Client: The target is a putative universal stress protein from Paenibacillaceae.

Target sequence: MFDKMVIALDGSQLSPKVQEAAILFARENKSSLTFVHVVKELPAYVTSQLVFMVHDVQTEYLEEAKKYGQELLDQACKAAEKEGVQCEAILLQGDPANELLALVKEKNADLIMMGSRGLGDFKELMLGSVSHRITQLAPCPVFIIK

Starting binder sequence: MSDKIKIIEVDLPGADEPITIVFNIKEDGSNPVLILDWTEKIVGPILKVAEWMVEEAKKGNYEDIDERAQKFAASLN

Backbone model:
Amino acid sequence: MFDKMVIALDGSQLSPKVQEAAILFARENKSSLTFVHVVKELPAYVTSQLVFMVHDVQTEYLEEAKKYGQELLDQACKAAEKEGVQCEAILLQGDPANELLALVKEKNADLIMMGSRGLGDFKELMLGSVSHRITQLAPCPVFIIK
Amino acid sequence: MSDKIKIIEVDLPGADEPITIVFNIKEDGSNPVLILDWTEKIVGPILKVAEWMVEEAKKGNYEDIDERAQKFAASLN
Repeated sequence: MFDKMVIALDGSQLSPKVQEAAILFARENKSSLTFVHVVKELPAYVTSQLVFMVHDVQTEYLEEAKKYGQELLDQACKAAEKEGVQCEAILLQGDPANELLALVKEKNADLIMMGSRGLGDFKELMLGSVSHRITQLAPCPVFIIK
Repeated sequence: MSDKIKIIEVDLPGADEPITIVFNIKEDGSNPVLILDWTEKIVGPILKVAEWMVEEAKKGNYEDIDERAQKFAASLN
């Protein structure tokens, strides 16, 4: 069980904890890991307000975000390989929840692992918008790391 | 939306305090959601509890899942 795992890394302060938990879990279970980062697109209303801006500014924003995301994934995969865990890394662009759900289905993943983002220490579950949508819609078990 | 989220506390070998697990009962009774406190000490035990809960969800066995999960976790000691 849990042979193929998708690990969502959003670049937040929780990403190192999610990465470490995923590697430890996969080492214990001999799972394969797919690390994923989703570069968010600009909101449609922001894009329409920027119609008179220099095109290169938008391109540079996306290139820097992609560069950061690729570095995050490269470090995660190197850490997994150092522990003898099989991994791949995938950089996506779009709506994080939609892209993650599509990837889980495409990979036929047994598990998706992600951070809680904004979760408090209280009994009540307080999830970020992405993790809340994944919790509701994922076609596999969801592990949320605190 | 109805409350489909259940908060479960289990005692595990190697843990100083109960571990909180969040169990989401989906509309079709499949693919439970777990929120896990992770430490290196409990990776093995928590994996076993998670696997047990997924198997129970696949069978549709949600009744008294709190008590049954605690009993299963205790059996790992």

Consultant: All the structures and binding effects discussed here are computed predictions, not measurements.

Client: What affinity change is expected in the first trial, with binder substitutions I7K+V33L+I35L+D37M?

Consultant: A decrease. Binder strand 3 pairs with a target strand, and its V33 and I35 rest against target T135, V142, L125 and I144. The leucines only graze V142 and I144, suggesting a poorer fit of shape. K7 gains a hydrogen bond to the backbone of target K123, while M37 finds no lasting partner. The starting design remains the template, the best so far.

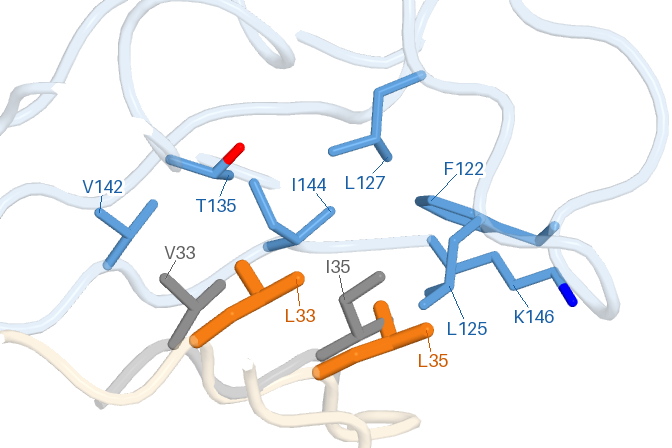
I35L and V33L are shown with old side chains gray, new ones orange, and target residues including L125, T135, V142 and I144 blue. These views use one predicted model apiece and draw its polar contacts as dashes; a bond that most other predictions lack is treated as absent in the text.

Client: Is binding stronger or weaker with N31E+L34P+E51Q?

Consultant: Weaker, by prediction. Binder L34 forms backbone hydrogen bonds with target V142 and I144, and P34 loses both. Proline has no amide hydrogen, so it probably disrupts the strand pairing. E31 also gives up the target's P139–P141 loop, and Q51 loses target F2.

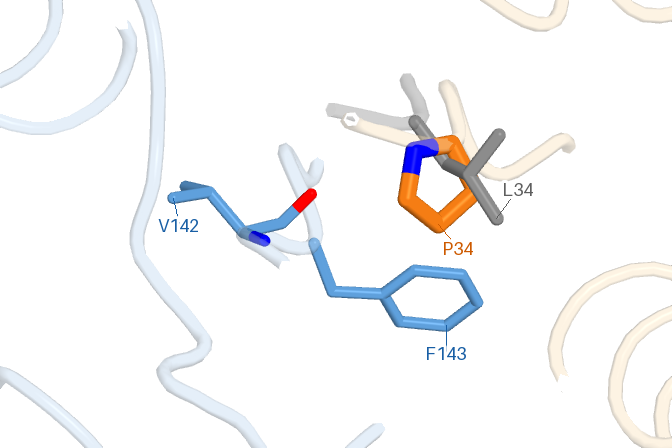
L34P is shown beside target V142 and F143.

Client: True or false: N31Q+V33I+I42N+E55K would boost affinity.

Consultant: True, predicted affinity goes up, and this becomes the template. Q31 trades a hydrogen bond to the backbone of target P139 for packing against that residue. I33 still meets target T135 and V142, perhaps filling the space better with its extra carbon. K55 keeps target M1, and position 42 stays off the interface. No single substitution can take the credit.

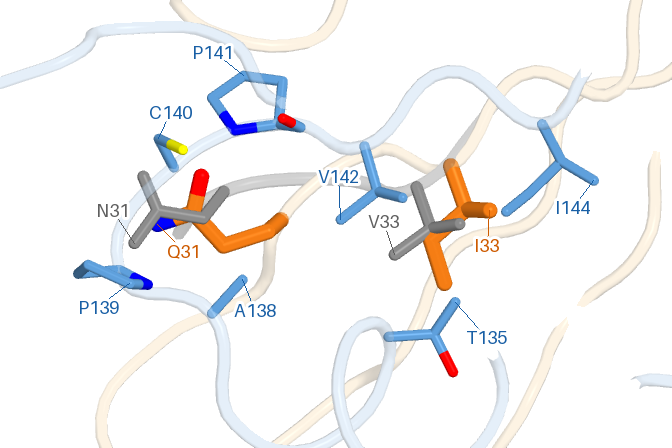
N31Q and V33I are shown with target T135, P139, C140, P141 and V142.

Client: After I35E+W38I+V54I+K55M, does the binder attach better?

Consultant: No, it is modelled to attach about as before, so the template stays. E35 loses target F122 and L125, the smaller I38 covers less of the target helix, and positions 54 and 55 release target M1. A new salt bridge from binder D37 to target K17 may offset the lost packing.

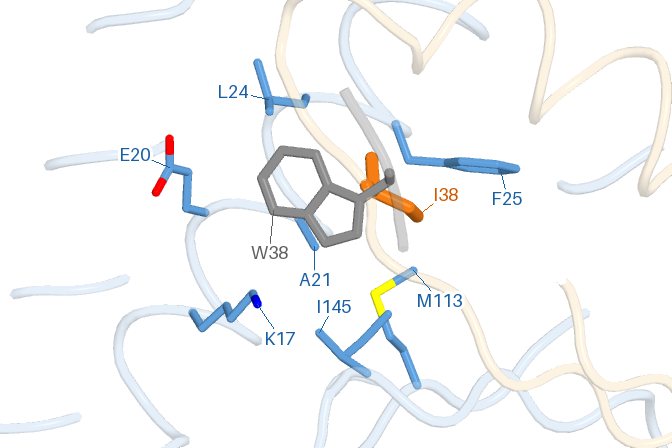
W38I is shown among target E20, A21, L24, F25 and I145.

Client: What is the expected affinity change for N24S+Q31Y+P32M?

Consultant: A large decrease. No reliable bound arrangement emerges, so there are no new contacts to read. In the template, Q31 and P32 lie along target P139–V142, where the strand pairing begins. A bulky ring or the loss of proline's rigidity could unsettle that entry.

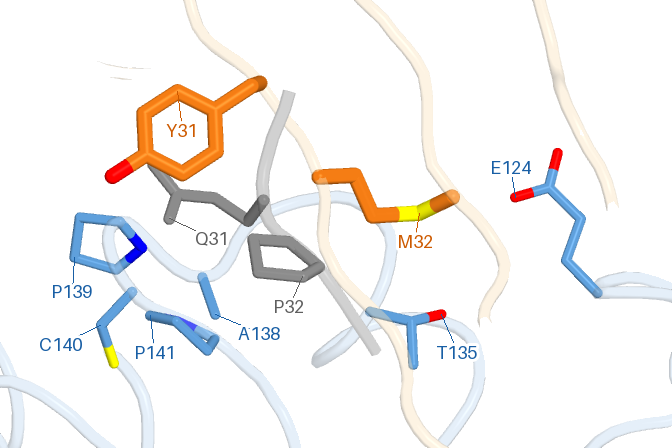
Q31Y and P32M are shown near target P139, C140 and P141.

Client: Which word fits binding with D3G+L34A+I35T, stronger or weaker?

Consultant: Weaker is the prediction. A34 merely brushes the target strand that leucine paired with. T35 makes a backbone hydrogen bond to target I144 but lacks isoleucine's packing there and on target F122, L125 and K146. Position 3 remains peripheral. The strand seems to need nonpolar bulk as well as backbone pairing.

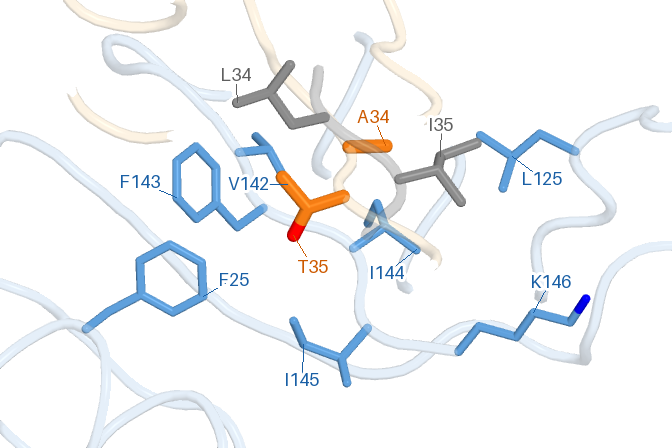
I35T and L34A are shown with target L125, V142, F143, I144 and K146.

Client: True or false: I35H+V43L+E51D would raise affinity.

Consultant: False; computed affinity falls sharply, and the binder cannot be placed with confidence. Template I35 sits among mostly nonpolar target groups, including L125 and I144, which may suit histidine poorly. V43 against target F25 and E51 against target M1 change too, so the cause is uncertain.

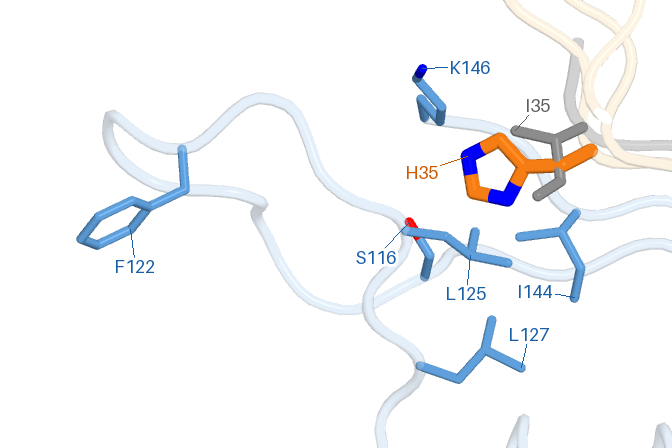
I35H is shown near target F122, L125, I144 and K146.

Client: Does E51K alone make the binder attach better?

Consultant: No, predicted binding is about as before, and the template keeps E51. Lysine retains target M1, adds F2 and hydrogen-bonds to target N29. The position tolerates a charge reversal, but the extra contacts bring no evident benefit.

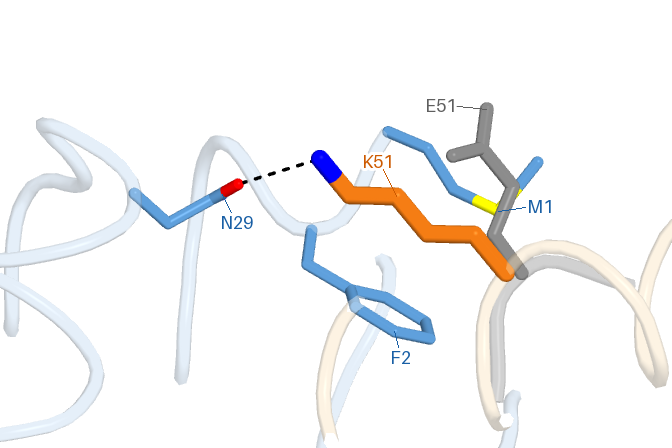
E51K is shown with target M1, F2 and N29.

Client: How is affinity expected to change with A50I?

Consultant: It drops steeply. Both alanine and isoleucine touch target F2 and F143 from binder helix 1. With the partners unchanged, the likely problem is space: a larger, branched side chain may keep the helix from seating closely against those rings. Binder E40 also comes near the like-charged target E20.

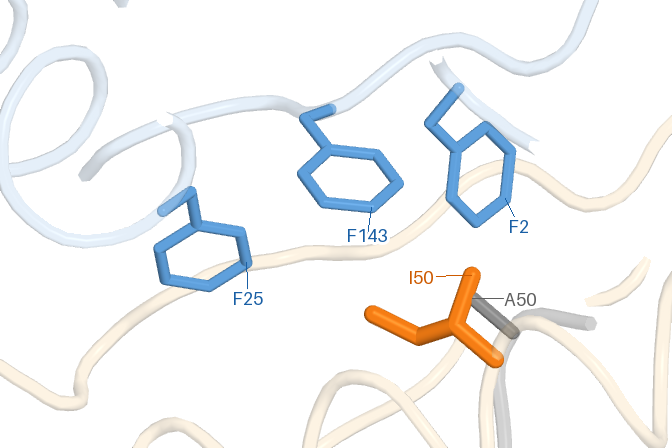
A50I is shown beside target F2, F25 and F143.

Client: Stronger or weaker with I46Q?

Consultant: Weaker, as modelled. I46 leans on target F25, whereas the polar glutamine holds no steady contact. Binder L36 also loses F25, and P32 loses its backbone bond to target V142. This suggests that nonpolar packing from the helix helps support the neighbouring strand.

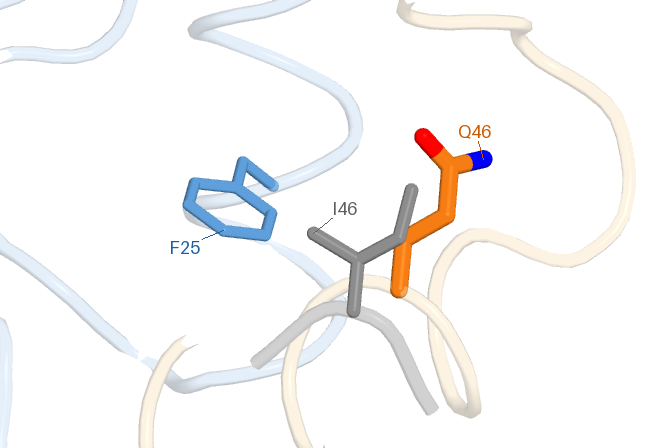
I46Q is shown next to target F25.

Client: True or false: I33H+L34E+I35V+A50Y would improve affinity.

Consultant: False; predicted affinity is far lower, with no dependable complex to inspect. In the template, I33 covers target V142 and L34 covers target F143, surfaces likely to disfavor polar replacements. Tyrosine may also crowd position 50, though these effects cannot be separated.

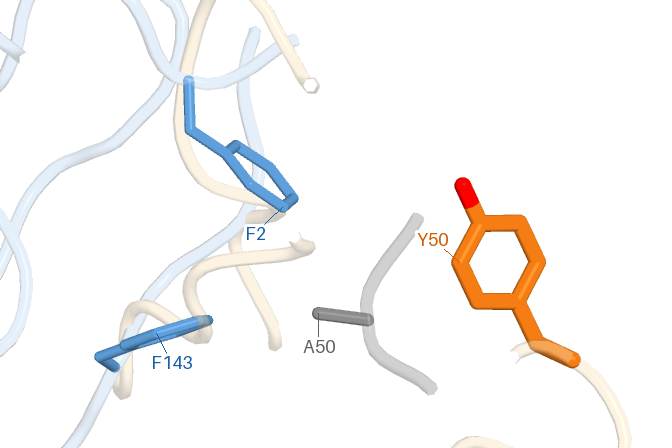
A50Y is overlaid on the template's pose beside target F2 and F143.

Client: Does the binder hold on better after E9P+I33V+K55E?

Consultant: No, about as before in the prediction, so the template is unchanged. V33 keeps target T135 and V142, E55 keeps target M1, and P9 loses only a glancing touch on target K123. Either valine or isoleucine appears workable at 33, and either charge at 55.

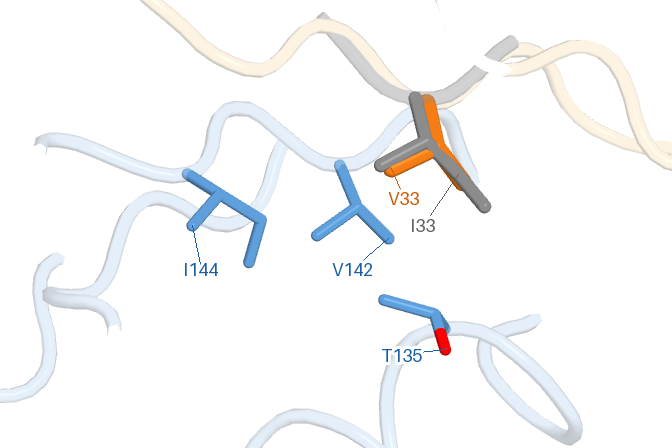
I33V is shown with target T135, V142 and I144.

Client: What affinity change is expected from M1L+L47V+A50E in the binder?

Consultant: A large decrease, and no trustworthy bound structure. Template L47 spans target F2, F25, E28 and N29, a reach valine may lack. Glutamate at 50 would bring both bulk and charge against the target's aromatic rings. The binder's own M1 has no stable contact to lose.

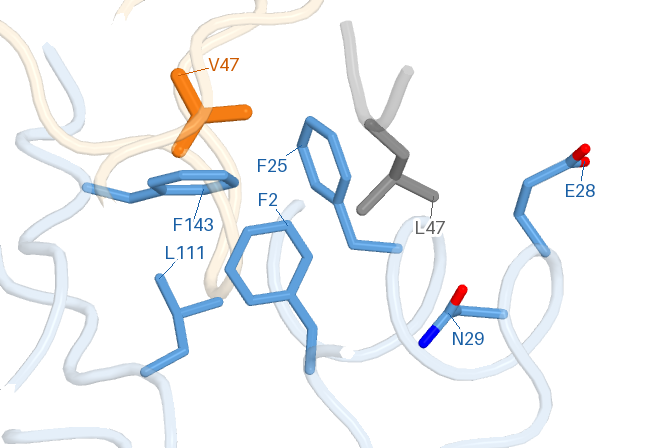
L47V is overlaid on the template's pose among target F2, F25, E28, N29 and F143.

Client: Would E9L+L34F+V43E make binding stronger or weaker?

Consultant: Weaker, by computation. F34 preserves the strand pairing and the contact with target F143, and L9 is off the interface. E43 loses valine's packing on target F25 and puts a negative charge near target E28. That makes it the likeliest culprit, although the trial does not isolate it.

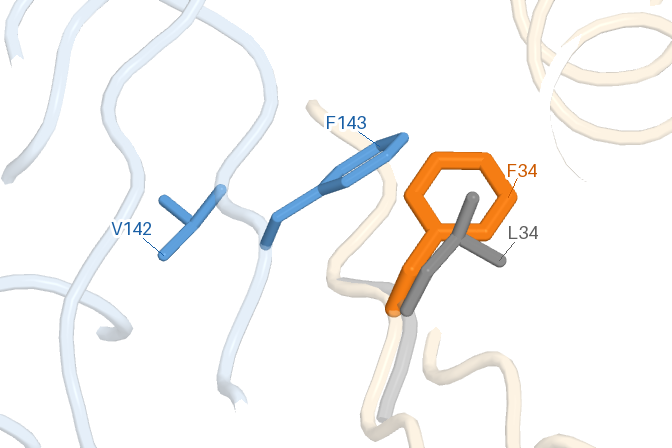
L34F is shown beside target V142 and F143.

Client: True or false: A69L would boost affinity.

Consultant: True, predicted affinity rises, and L69 joins the template. Neither residue at this site in binder helix 2 steadily touches the target, so the contacts do not explain the gain. Better packing within the binder is one possibility.

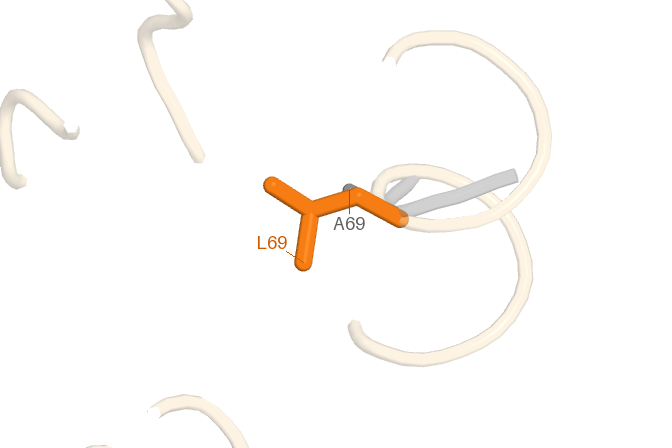
A69L is shown with no target residue close enough to draw.

Client: After Q31F+I33K+L36Y+A50L, does the binder attach better?

Consultant: No, it is predicted to attach far less well. Y36 makes backbone bonds but loses leucine's packing on target F25, F143 and I145, and L50 loses F143 too. F31 stays on the target loop, while K33 gives up target V142 and hydrogen-bonds to the backbone of T135. Lost nonpolar packing plausibly outweighs the added hydrogen bonds.

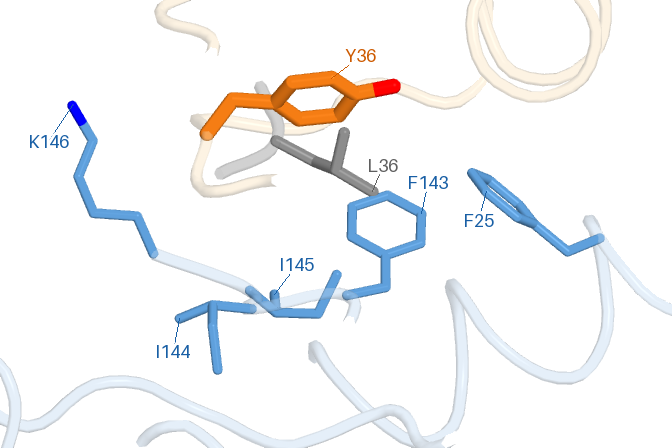
L36Y is shown with target F25, F143, I144, I145 and K146.

Client: What is the expected affinity change for E51L?

Consultant: A large decrease. Leucine keeps target M1 and adds F2, yet elsewhere binder Q31, W38 and I46 lose target P139, F25 and F143, respectively. Lysine also reaches F2 without this penalty, so a long side chain with a charged tip may suit the position better. The local contacts alone do not explain the drop.

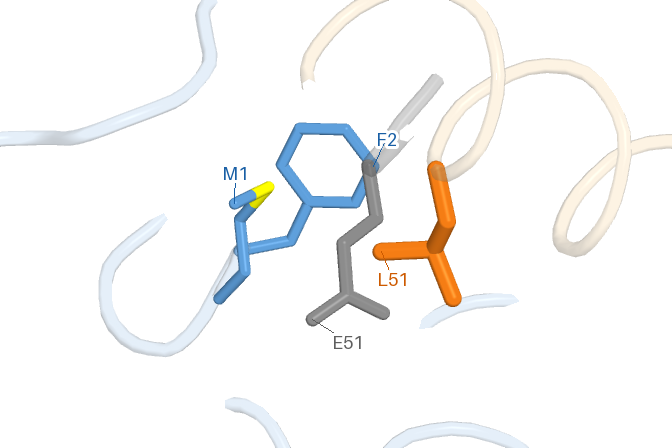
E51L is shown beside target M1 and F2.

Client: Is binding stronger or weaker with K26N+I35V+W38Y?

Consultant: Stronger, by prediction, and all three are carried forward. In the loop after strand 3, Y38 retains tryptophan's packing on target A21, L24, F25 and I145, and adds hydrogen bonds to target E20 and the backbone of K17. A ring tipped with a hydroxyl seems suited to this nonpolar patch with a polar rim. V35 keeps target I144 and K146, and position 26 still lacks a steady partner. Tyrosine is the plausible contributor, but is not tested alone.

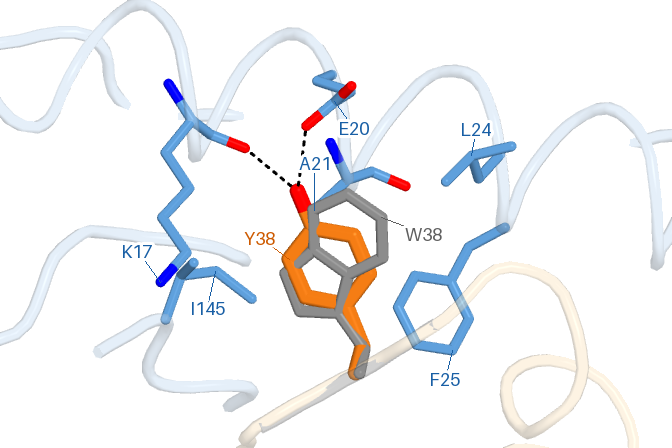
W38Y is shown among target K17, E20, A21, L24, F25 and I145.

Client: Which design is best overall?

Consultant: The one carrying K26N+N31Q+V33I+I35V+W38Y+I42N+E55K+A69L. It is predicted to bind far better than the start, with a confidently modelled interface.

Final sequence: MSDKIKIIEVDLPGADEPITIVFNINEDGSQPILVLDYTEKNVGPILKVAEWMVKEAKKGNYEDIDERLQKFAASLN

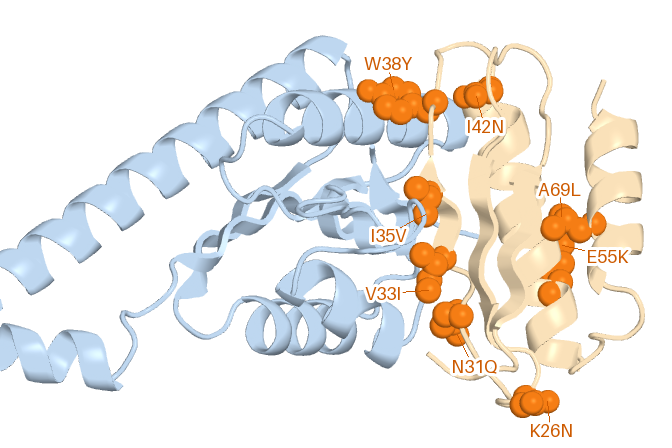
The whole final complex is shown with the target pale blue, the binder pale orange, and side chains that differ from the start as orange spheres.

Client: What does this target want from a binder?

Consultant: The predictions favor a strand that pairs with target V142 and I144 through the backbones of binder P32, L34 and L36, with Q31 resting on the adjoining target loop. They favor valine or isoleucine at binder positions 33 and 35, and leucines at 34 and 36 against target F143. At 38, the preferred design has a tyrosine that both packs and hydrogen-bonds.

On binder helix 1, they favor nonpolar V43, I46 and L47 around target F25, a small alanine at 50 against target F2 and F143, and V54 near target M1 and F2. Glutamate or lysine serves at 51 and 55, and leucine is preferred to alanine at 69, away from the interface.

The clearest things to avoid are extra bulk at 50, glutamine at 46 and leucine at 51. Combined substitutions also argue, less directly, against proline or alanine at 34, tyrosine at 36, and a negative charge at 43 beside target E28.